The target is the ribonuclease VapC from Actinomycetota: MIVDASAIVAIVLDAPHSEQLAELVLDATAPKMSAATAVEVSAVLTRRLRPEDQRRVERLLDVWEVELVPFDAEQAAIACTAYRDFGRGSGHPAALNLGDCYSYALADVTGEPLLFAGDDFVHTDVTAAYPG

The starting binder is a nanobody, numbered sequentially along its chain: QVQLQESGGGLVQPGGSLRLSCAASGDFLYINTMGWYRQAPGHQRELVAVKSLRGGAKYTESVKGRFTISRDNARKMVYLQMNSLKPEDTAVYYCNALALVRRDGLWLLDDYWGQGTQVTVSS

Predicted complex (target, then binder):
Amino acid sequence: MIVDASAIVAIVLDAPHSEQLAELVLDATAPKMSAATAVEVSAVLTRRLRPEDQRRVERLLDVWEVELVPFDAEQAAIACTAYRDFGRGSGHPAALNLGDCYSYALADVTGEPLLFAGDDFVHTDVTAAYPG
Amino acid sequence: QVQLQESGGGLVQPGGSLRLSCAASGDFLYINTMGWYRQAPGHQRELVAVKSLRGGAKYTESVKGRFTISRDNARKMVYLQMNSLKPEDTAVYYCNALALVRRDGLWLLDDYWGQGTQVTVSS
């Protein structure tokens, strides 16, 4: 199971379905995230949280044993195509941002379902880990 | 938020056994790791054993083969079976839990500690 930044952010911020998203990460055998996506998670939480709260979640991916997968040239090629086909400005309803394409690429390379929050990925060809 | 209550400490002869228990209670989404630390007089608190979320156990070298950590997630319990006890095992044993708790509209990780239980190994 591939974990998008939107899932982690939704969990930490107690967004709708936060408990179901957390259960899916915790019950997964080998949850994975792109190393690029981990930077996005850190950046979002740094902007959204007070410093003392951010320190209480900075270890979350490690504590949950989410494998950080290096972002490589194969994934980069897939992310470029995903941004062209599904990205903002493409006219596609998915309207993926740059960070979404990192998660898309890892899900595509591995063939694993993607765990996400929100509506962007539902318009793509990824298999959803949480159908909503 | 989370309270940890240890039990099972006491006085025992060398070669004896004790089973420590720790019960977690309170308002938490998940307890991610649970473990045991110990502190002898004049020493810093040291890790004894920890049980990870996905079931891995780690032990300090001096207790490998003698101590076994287990957890019961349904009962929110962690146990430390201590066999073949030695005088150098004499310490206060502390339960530790890392839990995801709700605070101010967020889910945050926080560490919780019990008050400790004395284990004394002497003839």
């Amino acid at each position: 199971m591939i974990v998008d930044a939107s899932a982690i952010v939704a969990i930490v911020l107690d967004a709708p379905h936060s408990e179901q998203l957390a259960e899916l990460v915790l019950d997964a055998t080998a949850p994975k995230m792109s190393a690029a996506t981990a930077v996005e998670v850190s950046a979002v939480l740094t902007r959204r949280l007070r410093p003392e709260d951010q320190r209480r979640v900075e270890r979350l991916l490690d504590v949950w044993e989410v494998e950080l997968v290096p972002f490589d040239a194969e994934q980069a090629a897939i992310a470029c195509t995903a941004y062209r086909d599904f990205g903002r400005g493409s006219g596609h309803p998915a309207a993926l941002n740059l960070g979404d394409c990192y998660s898309y690429a890892l899900a595509d390379v591995t063939g694993e379902p993607l765990l996400f929050a929100g509506d962007d990925f539902v318009h793509t060809d990824v298999t959803a880990a949480y159908p909503g | 938020q989370v309270q940890l209550q240890e039990s099972g400490g006491g006085l025992v002869q060398p070669g004896g056994s004790l089973r420590l228990s720790c019960a977690a209670s309170g308002d938490f989404l998940y307890i991610n790791t649970m473990g045991w630390y110990r502190q002898a007089p004049g020493h810093q608190r040291e890790l004894v054993a920890v049980k990870s979320l996905r079931g891995g156990a780690k032990y300090t070298e001096s207790v490998k083969g003698r101590f076994t950590i287990s957890r019961d997630n349904a009962r929110k319990m962690v146990y430390l079976q201590m066999n073949s006890l030695k005088p150098e095992d004499t310490a206060v044993y502390y339960c530790n839990a890392l839990a995801l708790v709700r605070r101010d509209g967020l889910w945050l990780l926080d560490d919780y500690w019990g008050q400790g239980t004395q284990v004394t190994v002497s003839s």

All structures and binding outcomes here are computed predictions, and none was measured in an experiment.

The first trial, Asn32His in CDR1, ranked higher than the starting design and became the parent. Asparagine had rested against the target's Val63 and hydrogen-bonded to its Trp64. Histidine kept both interactions and also packed against Trp64, so its flat, polar ring may have suited this greasy patch better. Elsewhere, the binder's Arg102 gained a salt bridge to the target's Glu19.

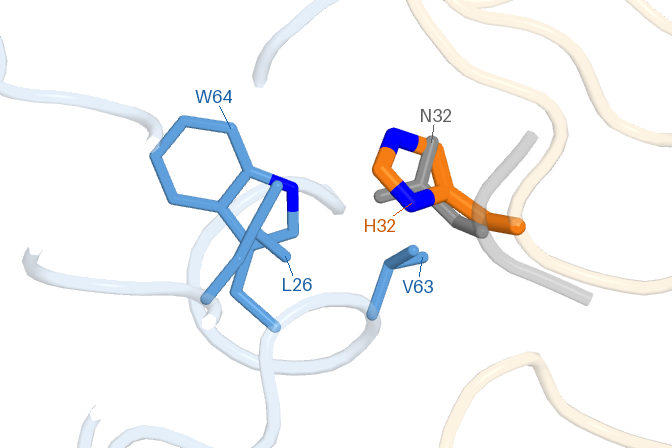
Asn32His beside the target's Leu26, Val63 and Trp64, with the old side chain gray, the new one orange and target residues blue. The close-ups each come from a single predicted structure, whose polar contacts are dashed; the text counts only contacts that most of the models share.

Leu29Phe, also in CDR1, ranked far lower than the parent. Leucine had only grazed the target's Glu19, whereas phenylalanine lay along the helix at Glu19, Ala22 and Glu23. Meanwhile, the binder's His32 lost its hold on the target's Trp64. The larger ring may have shifted CDR1 unfavorably in this parent.

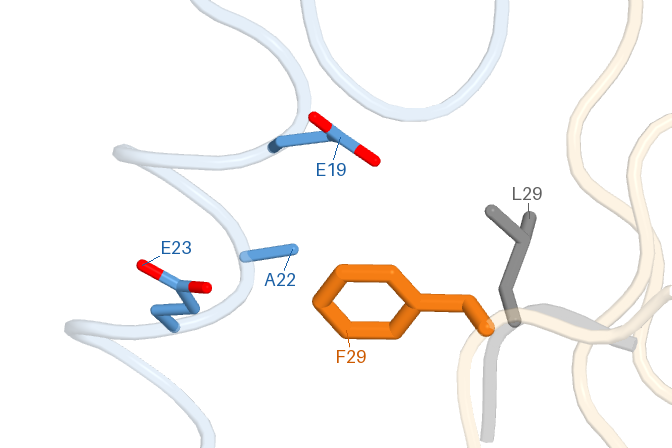
Leu29Phe with the target's Glu19, Ala22 and Glu23.

With Tyr30Phe/Arg54His/Leu109Ser, the design ranked far lower and could not be placed reliably on the target. In the parent, Tyr30 had covered the target's Ala22 and Leu26, and Leu109 its Arg59 and Leu60. Arg54, in CDR2, had hydrogen-bonded to the target backbone at Val25, Leu26, Ala28 and Trp64. Histidine's shorter reach and serine's lack of hydrophobic bulk were both plausible causes.

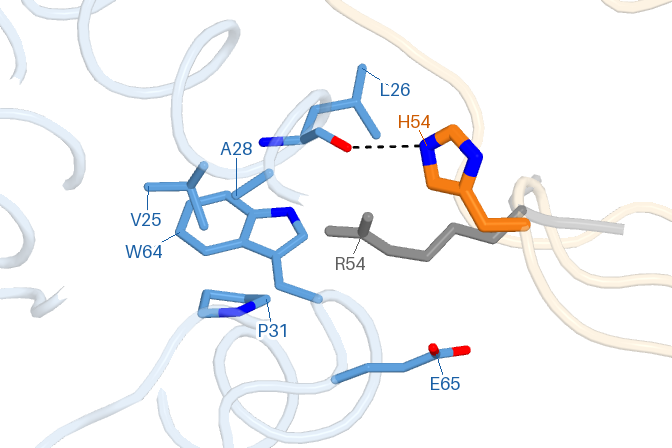
Arg54His with the target's Val25, Leu26, Ala28, Pro31, Trp64 and Glu65.

Tyr30Gly/Leu98Lys/Leu100Tyr also ranked far lower, with no dependable binding arrangement predicted. Glycine removed the ring that had covered the target's Ala22 and Leu26. In CDR3, lysine put a charge where Leu98 had met the target's Val63, and tyrosine enlarged a side chain that had just brushed its Leu60 and Trp64. Any of these could have upset the fit.

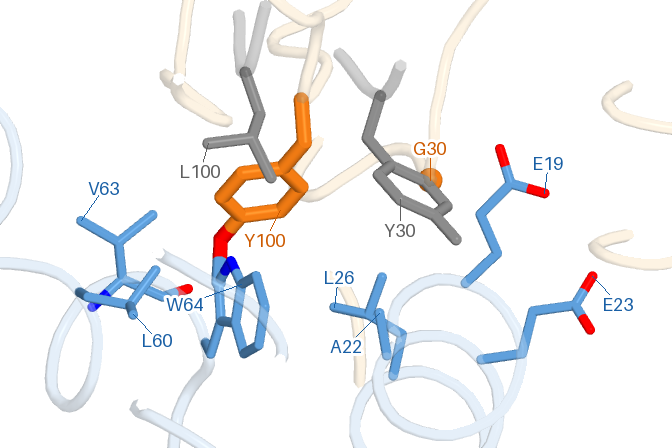
Leu100Tyr and Tyr30Gly near the target's Ala22, Leu26, Leu60 and Trp64.

The CDR3 substitutions Leu100Phe/Arg102His/Leu108Phe ranked lower. Phe100 reached much more of the target than leucine had, packing against Ile11, Ala22, Leu60 and Trp64. However, His102 traded arginine's salt bridges to the target's Asp14 and Glu19 for a hydrogen bond to Asp14, and Phe108 kept leucine's contact with the target's Arg56 but not with Asp53. These losses may have outweighed the added packing.

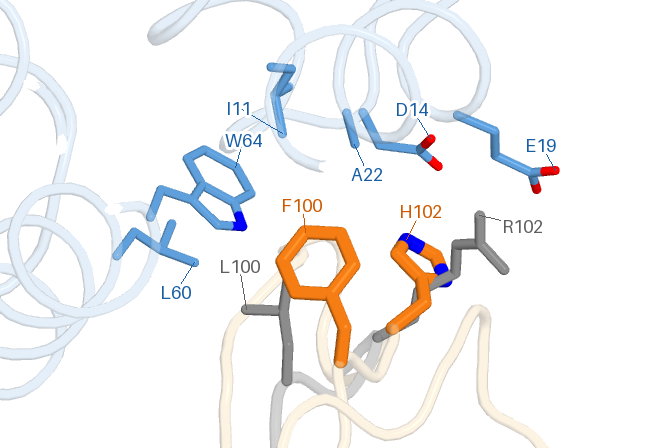
Leu100Phe and Arg102His with the target's Ile11, Asp14, Glu19, Ala22, Leu60 and Trp64.

Leu108Ala ranked far lower, and the predicted position of the binder became uncertain. Leucine had lain against the target's Asp53 and Arg56 on one helix. Charged residues also offer carbon surfaces for packing, and alanine was probably too short to cover them.

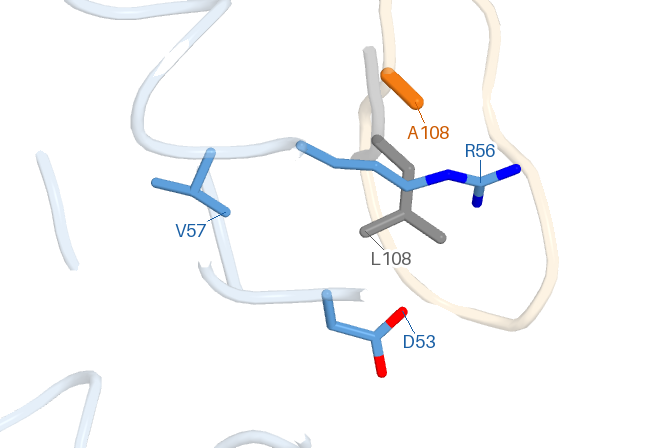
Leu108Ala with the target's Asp53, Arg56 and Val57.

Changing CDR3 by Arg103Lys gave a far lower rank. Both side chains placed a positive charge near the target's Arg56. The binder's His32 again lost contact with the target's Trp64, but the contacts did not clearly explain so large a drop.

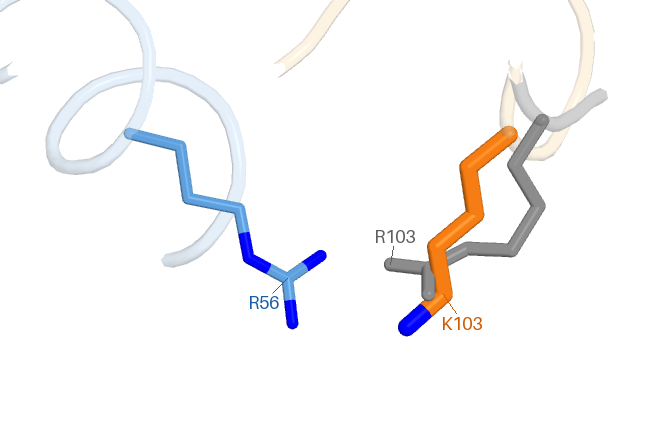
Arg103Lys beside the target's Arg56.

Leu29Glu/Ser52Asp/Leu100Ile ranked lower. Glu29 set a negative charge near the target's Glu19, where leucine had been neutral. In CDR2, Asp52 lost serine's faint contact with the target's Glu65, while Ile100 settled more closely against its Leu60. Repulsion from the acidic surface was a plausible cost, though the substitutions were not separated.

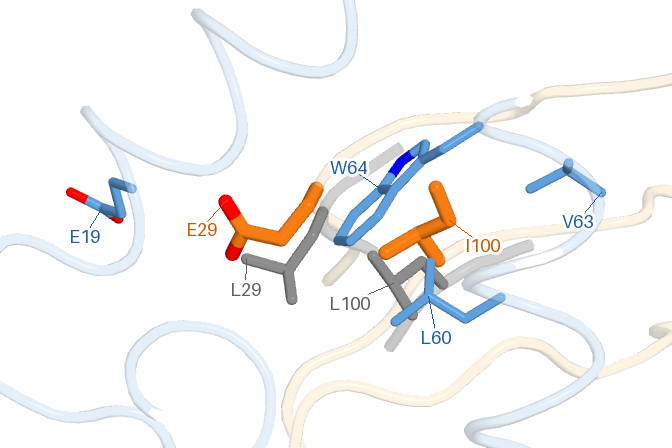
Leu100Ile and Leu29Glu with the target's Glu19, Leu60, Val63 and Trp64.

Leu53Ile/Gly56Arg/Trp107Leu ranked higher and became the parent. Two CDR2 positions that had lacked steady contacts now reached the target: Ile53 packed against Leu26, and the binder's new Arg56 formed a salt bridge with Glu65. In CDR3, Leu107 gave up tryptophan's hydrogen bond to the target's Asp14 and its packing on Val12, Ser18, Glu19 and Ala22. It still touched Ile11 and Asp14 and kept the backbone hydrogen bond to Val12. The CDR2 gains may have compensated, but no substitution could be credited alone.

The binder's His32 also left the target's Trp64 for a hydrogen bond to the Val63 backbone, while its Tyr30 bonded to Trp64 instead. Losing the histidine's Trp64 contact was thus compatible with a higher rank.

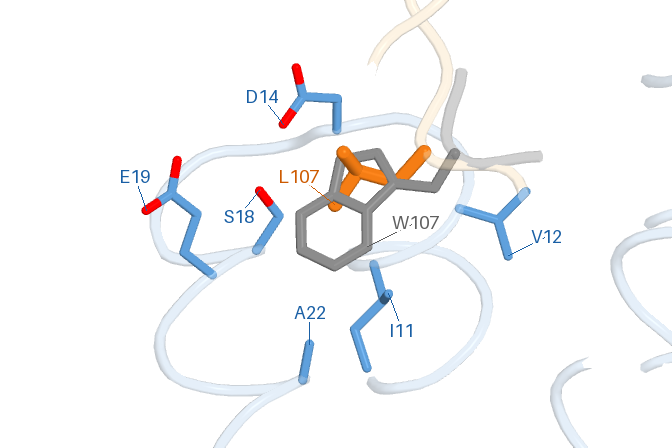
Trp107Leu with the target's Ile11, Val12, Asp14, Ser18, Glu19 and Ala22.

Against this parent, His32Asn/Leu98Glu/Arg103Ile ranked lower. Asn32 still touched the target's Val63 but lost the hydrogen bond to its backbone. Glu98 turned leucine's packing on the target's Arg59 into a salt bridge. Ile103 made no lasting contact, whereas arginine in this parent had paired with the target's Asp53. The new charge pair apparently did not make up for the losses.

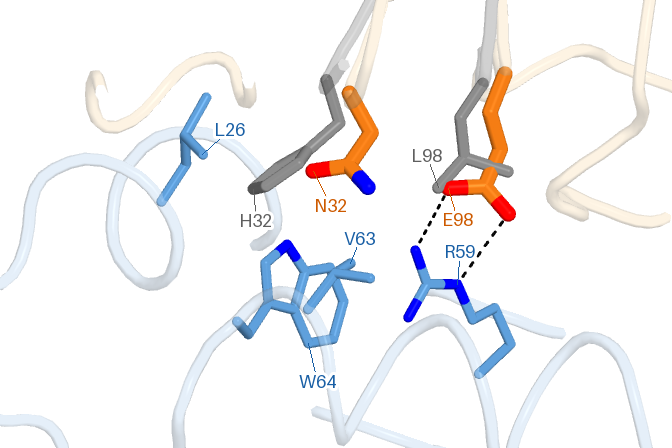
His32Asn and Leu98Glu with the target's Leu26, Arg59, Val63 and Trp64.

Leu29Phe/Arg54Lys/Leu109Ile ranked higher, and all three were carried into the new parent. Phe29 extended leucine's contact with the target's Glu19 to Glu23. Arg54 had by now been bonding only to the backbone of the target's Leu26, and lysine added packing on that residue and a hydrogen bond to the Ala28 backbone. Ile109 stayed against the target's Arg59 and Leu60 but let go of Val63. Since Leu29Phe alone had ranked far lower, either its effect depended on its surroundings or the other substitutions offset it.

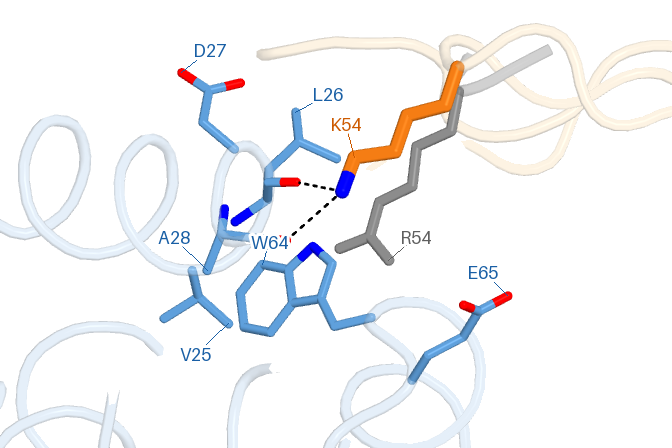
Arg54Lys with the target's Val25, Leu26, Asp27, Ala28, Trp64 and Glu65.

Thr33Asn/Leu98Glu/Ile109Leu ranked about level with the parent and was not kept. In CDR1, Asn33 skimmed the target's Arg59 and Val63, where threonine had made no steady contact, and Leu109 regained Val63. Glu98 again formed a salt bridge with the target's Arg59, but the binder's Asp111 lost its own. One acidic partner may simply have replaced another.

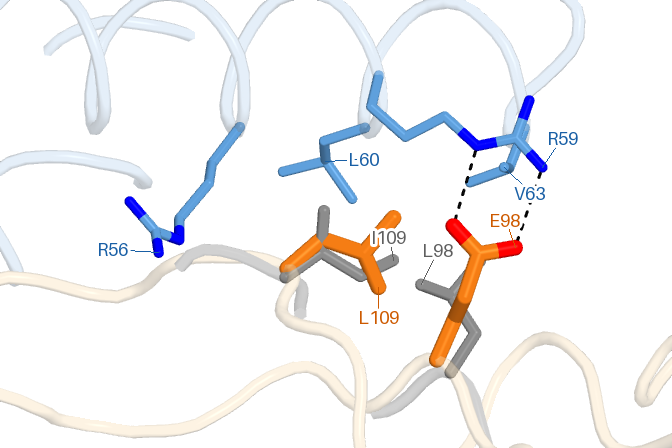
Ile109Leu and Leu98Glu with the target's Arg56, Arg59, Leu60 and Val63.

Phe29Glu/Leu100Trp/Leu108Asp ranked far lower and yielded no trustworthy model of the complex. Glutamate replaced a ring that had rested on the target's Glu19 and Glu23, and tryptophan added bulk where leucine had met its Leu60. Aspartate replaced the leucine against the target's Asp53 and Arg56. Repulsion, crowding and lost packing could each have contributed.

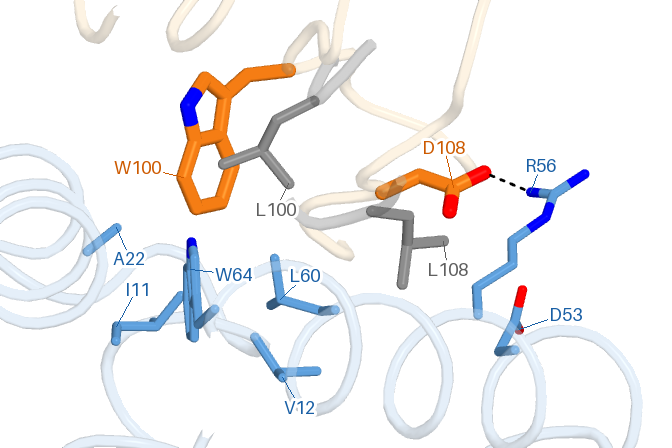
Leu108Asp and Leu100Trp near the target's Asp53, Arg56, Leu60 and Trp64.

Asp104Gly, in CDR3, left the rank essentially unchanged, and the parent stayed. Aspartate had paired with the target's Arg50 in the starting design, but by this stage neither it nor glycine held a steady contact, so there was probably little to lose.

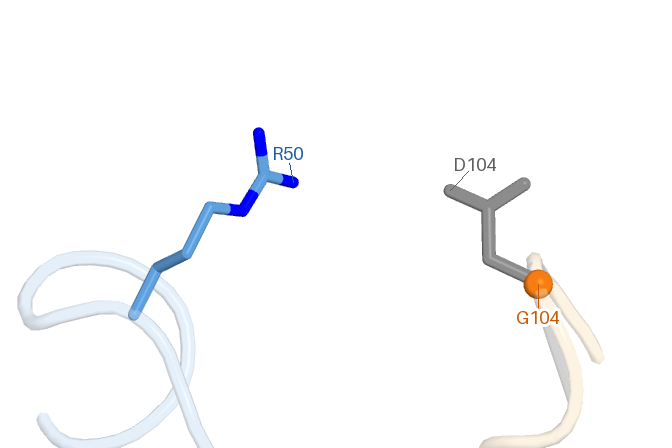
Asp104Gly with the target's Arg50.

Tyr30Gln ranked lower. Glutamine still packed against the target's Leu26 but lost tyrosine's hydrogen bond to its Trp64. Tyrosine's rigid ring and hydroxyl seemed better suited to serving both residues at once.

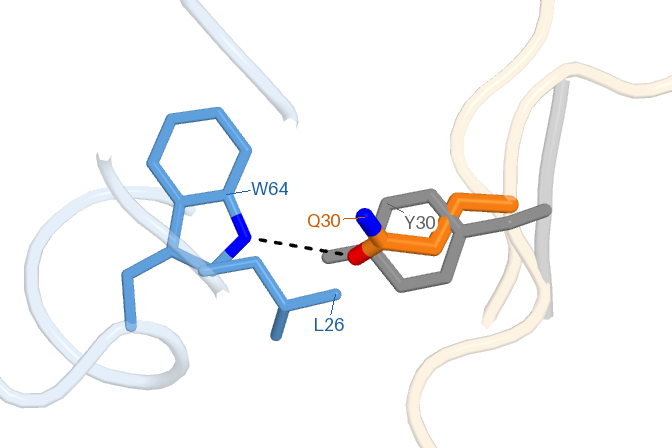
Tyr30Gln with the target's Leu26 and Trp64.

The best design overall carried Leu29Phe/Asn32His/Leu53Ile/Arg54Lys/Gly56Arg/Trp107Leu/Leu109Ile and ranked far higher than the start, with a confidently predicted interface: QVQLQESGGGLVQPGGSLRLSCAASGDFFYIHTMGWYRQAPGHQRELVAVKSIKGRAKYTESVKGRFTISRDNARKMVYLQMNSLKPEDTAVYYCNALALVRRDGLLLIDDYWGQGTQVTVSS

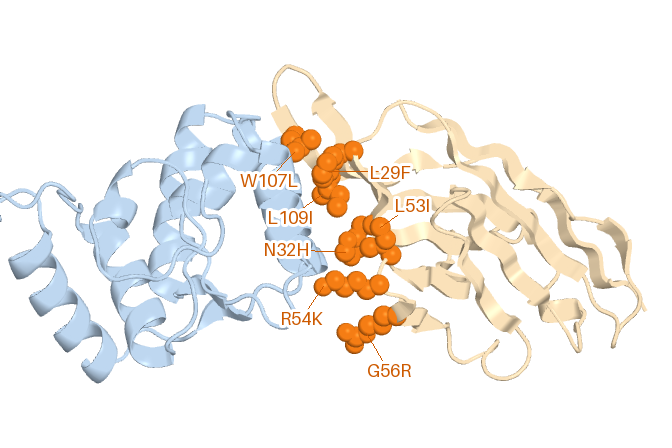
The whole final complex, with the target pale blue, the binder pale orange and side chains that differ from the start as orange spheres.

On this target, the predictions favored hydrophobic packing along the helices, combined with well-placed hydrogen bonds and charges. The clearest preferences in the binder, each tested by a single substitution, were leucine over alanine at 108 against the target's Asp53 and Arg56, tyrosine over glutamine at 30 between its Leu26 and Trp64, histidine over asparagine at 32 beside its Val63, and arginine over lysine at 103.

Less directly, they favored medium-sized aliphatic side chains at binder positions 100, 107 and 109, facing the target's Ile11, Arg59 and Leu60. Positive side chains fitted at 54, by the target's backbone at Leu26 and Ala28, at 56, by its Glu65, and at 102, by its Asp14 and Glu19. The binder's Asp110 and Asp111 answered the target's Arg56 and Arg59.

The predictions argued against shrinking binder residues 30 or 108. Acids at 29 and aromatic rings at 100 also appeared only in lower-ranking designs, though always alongside other substitutions. Extra contacts alone did not guarantee a higher rank.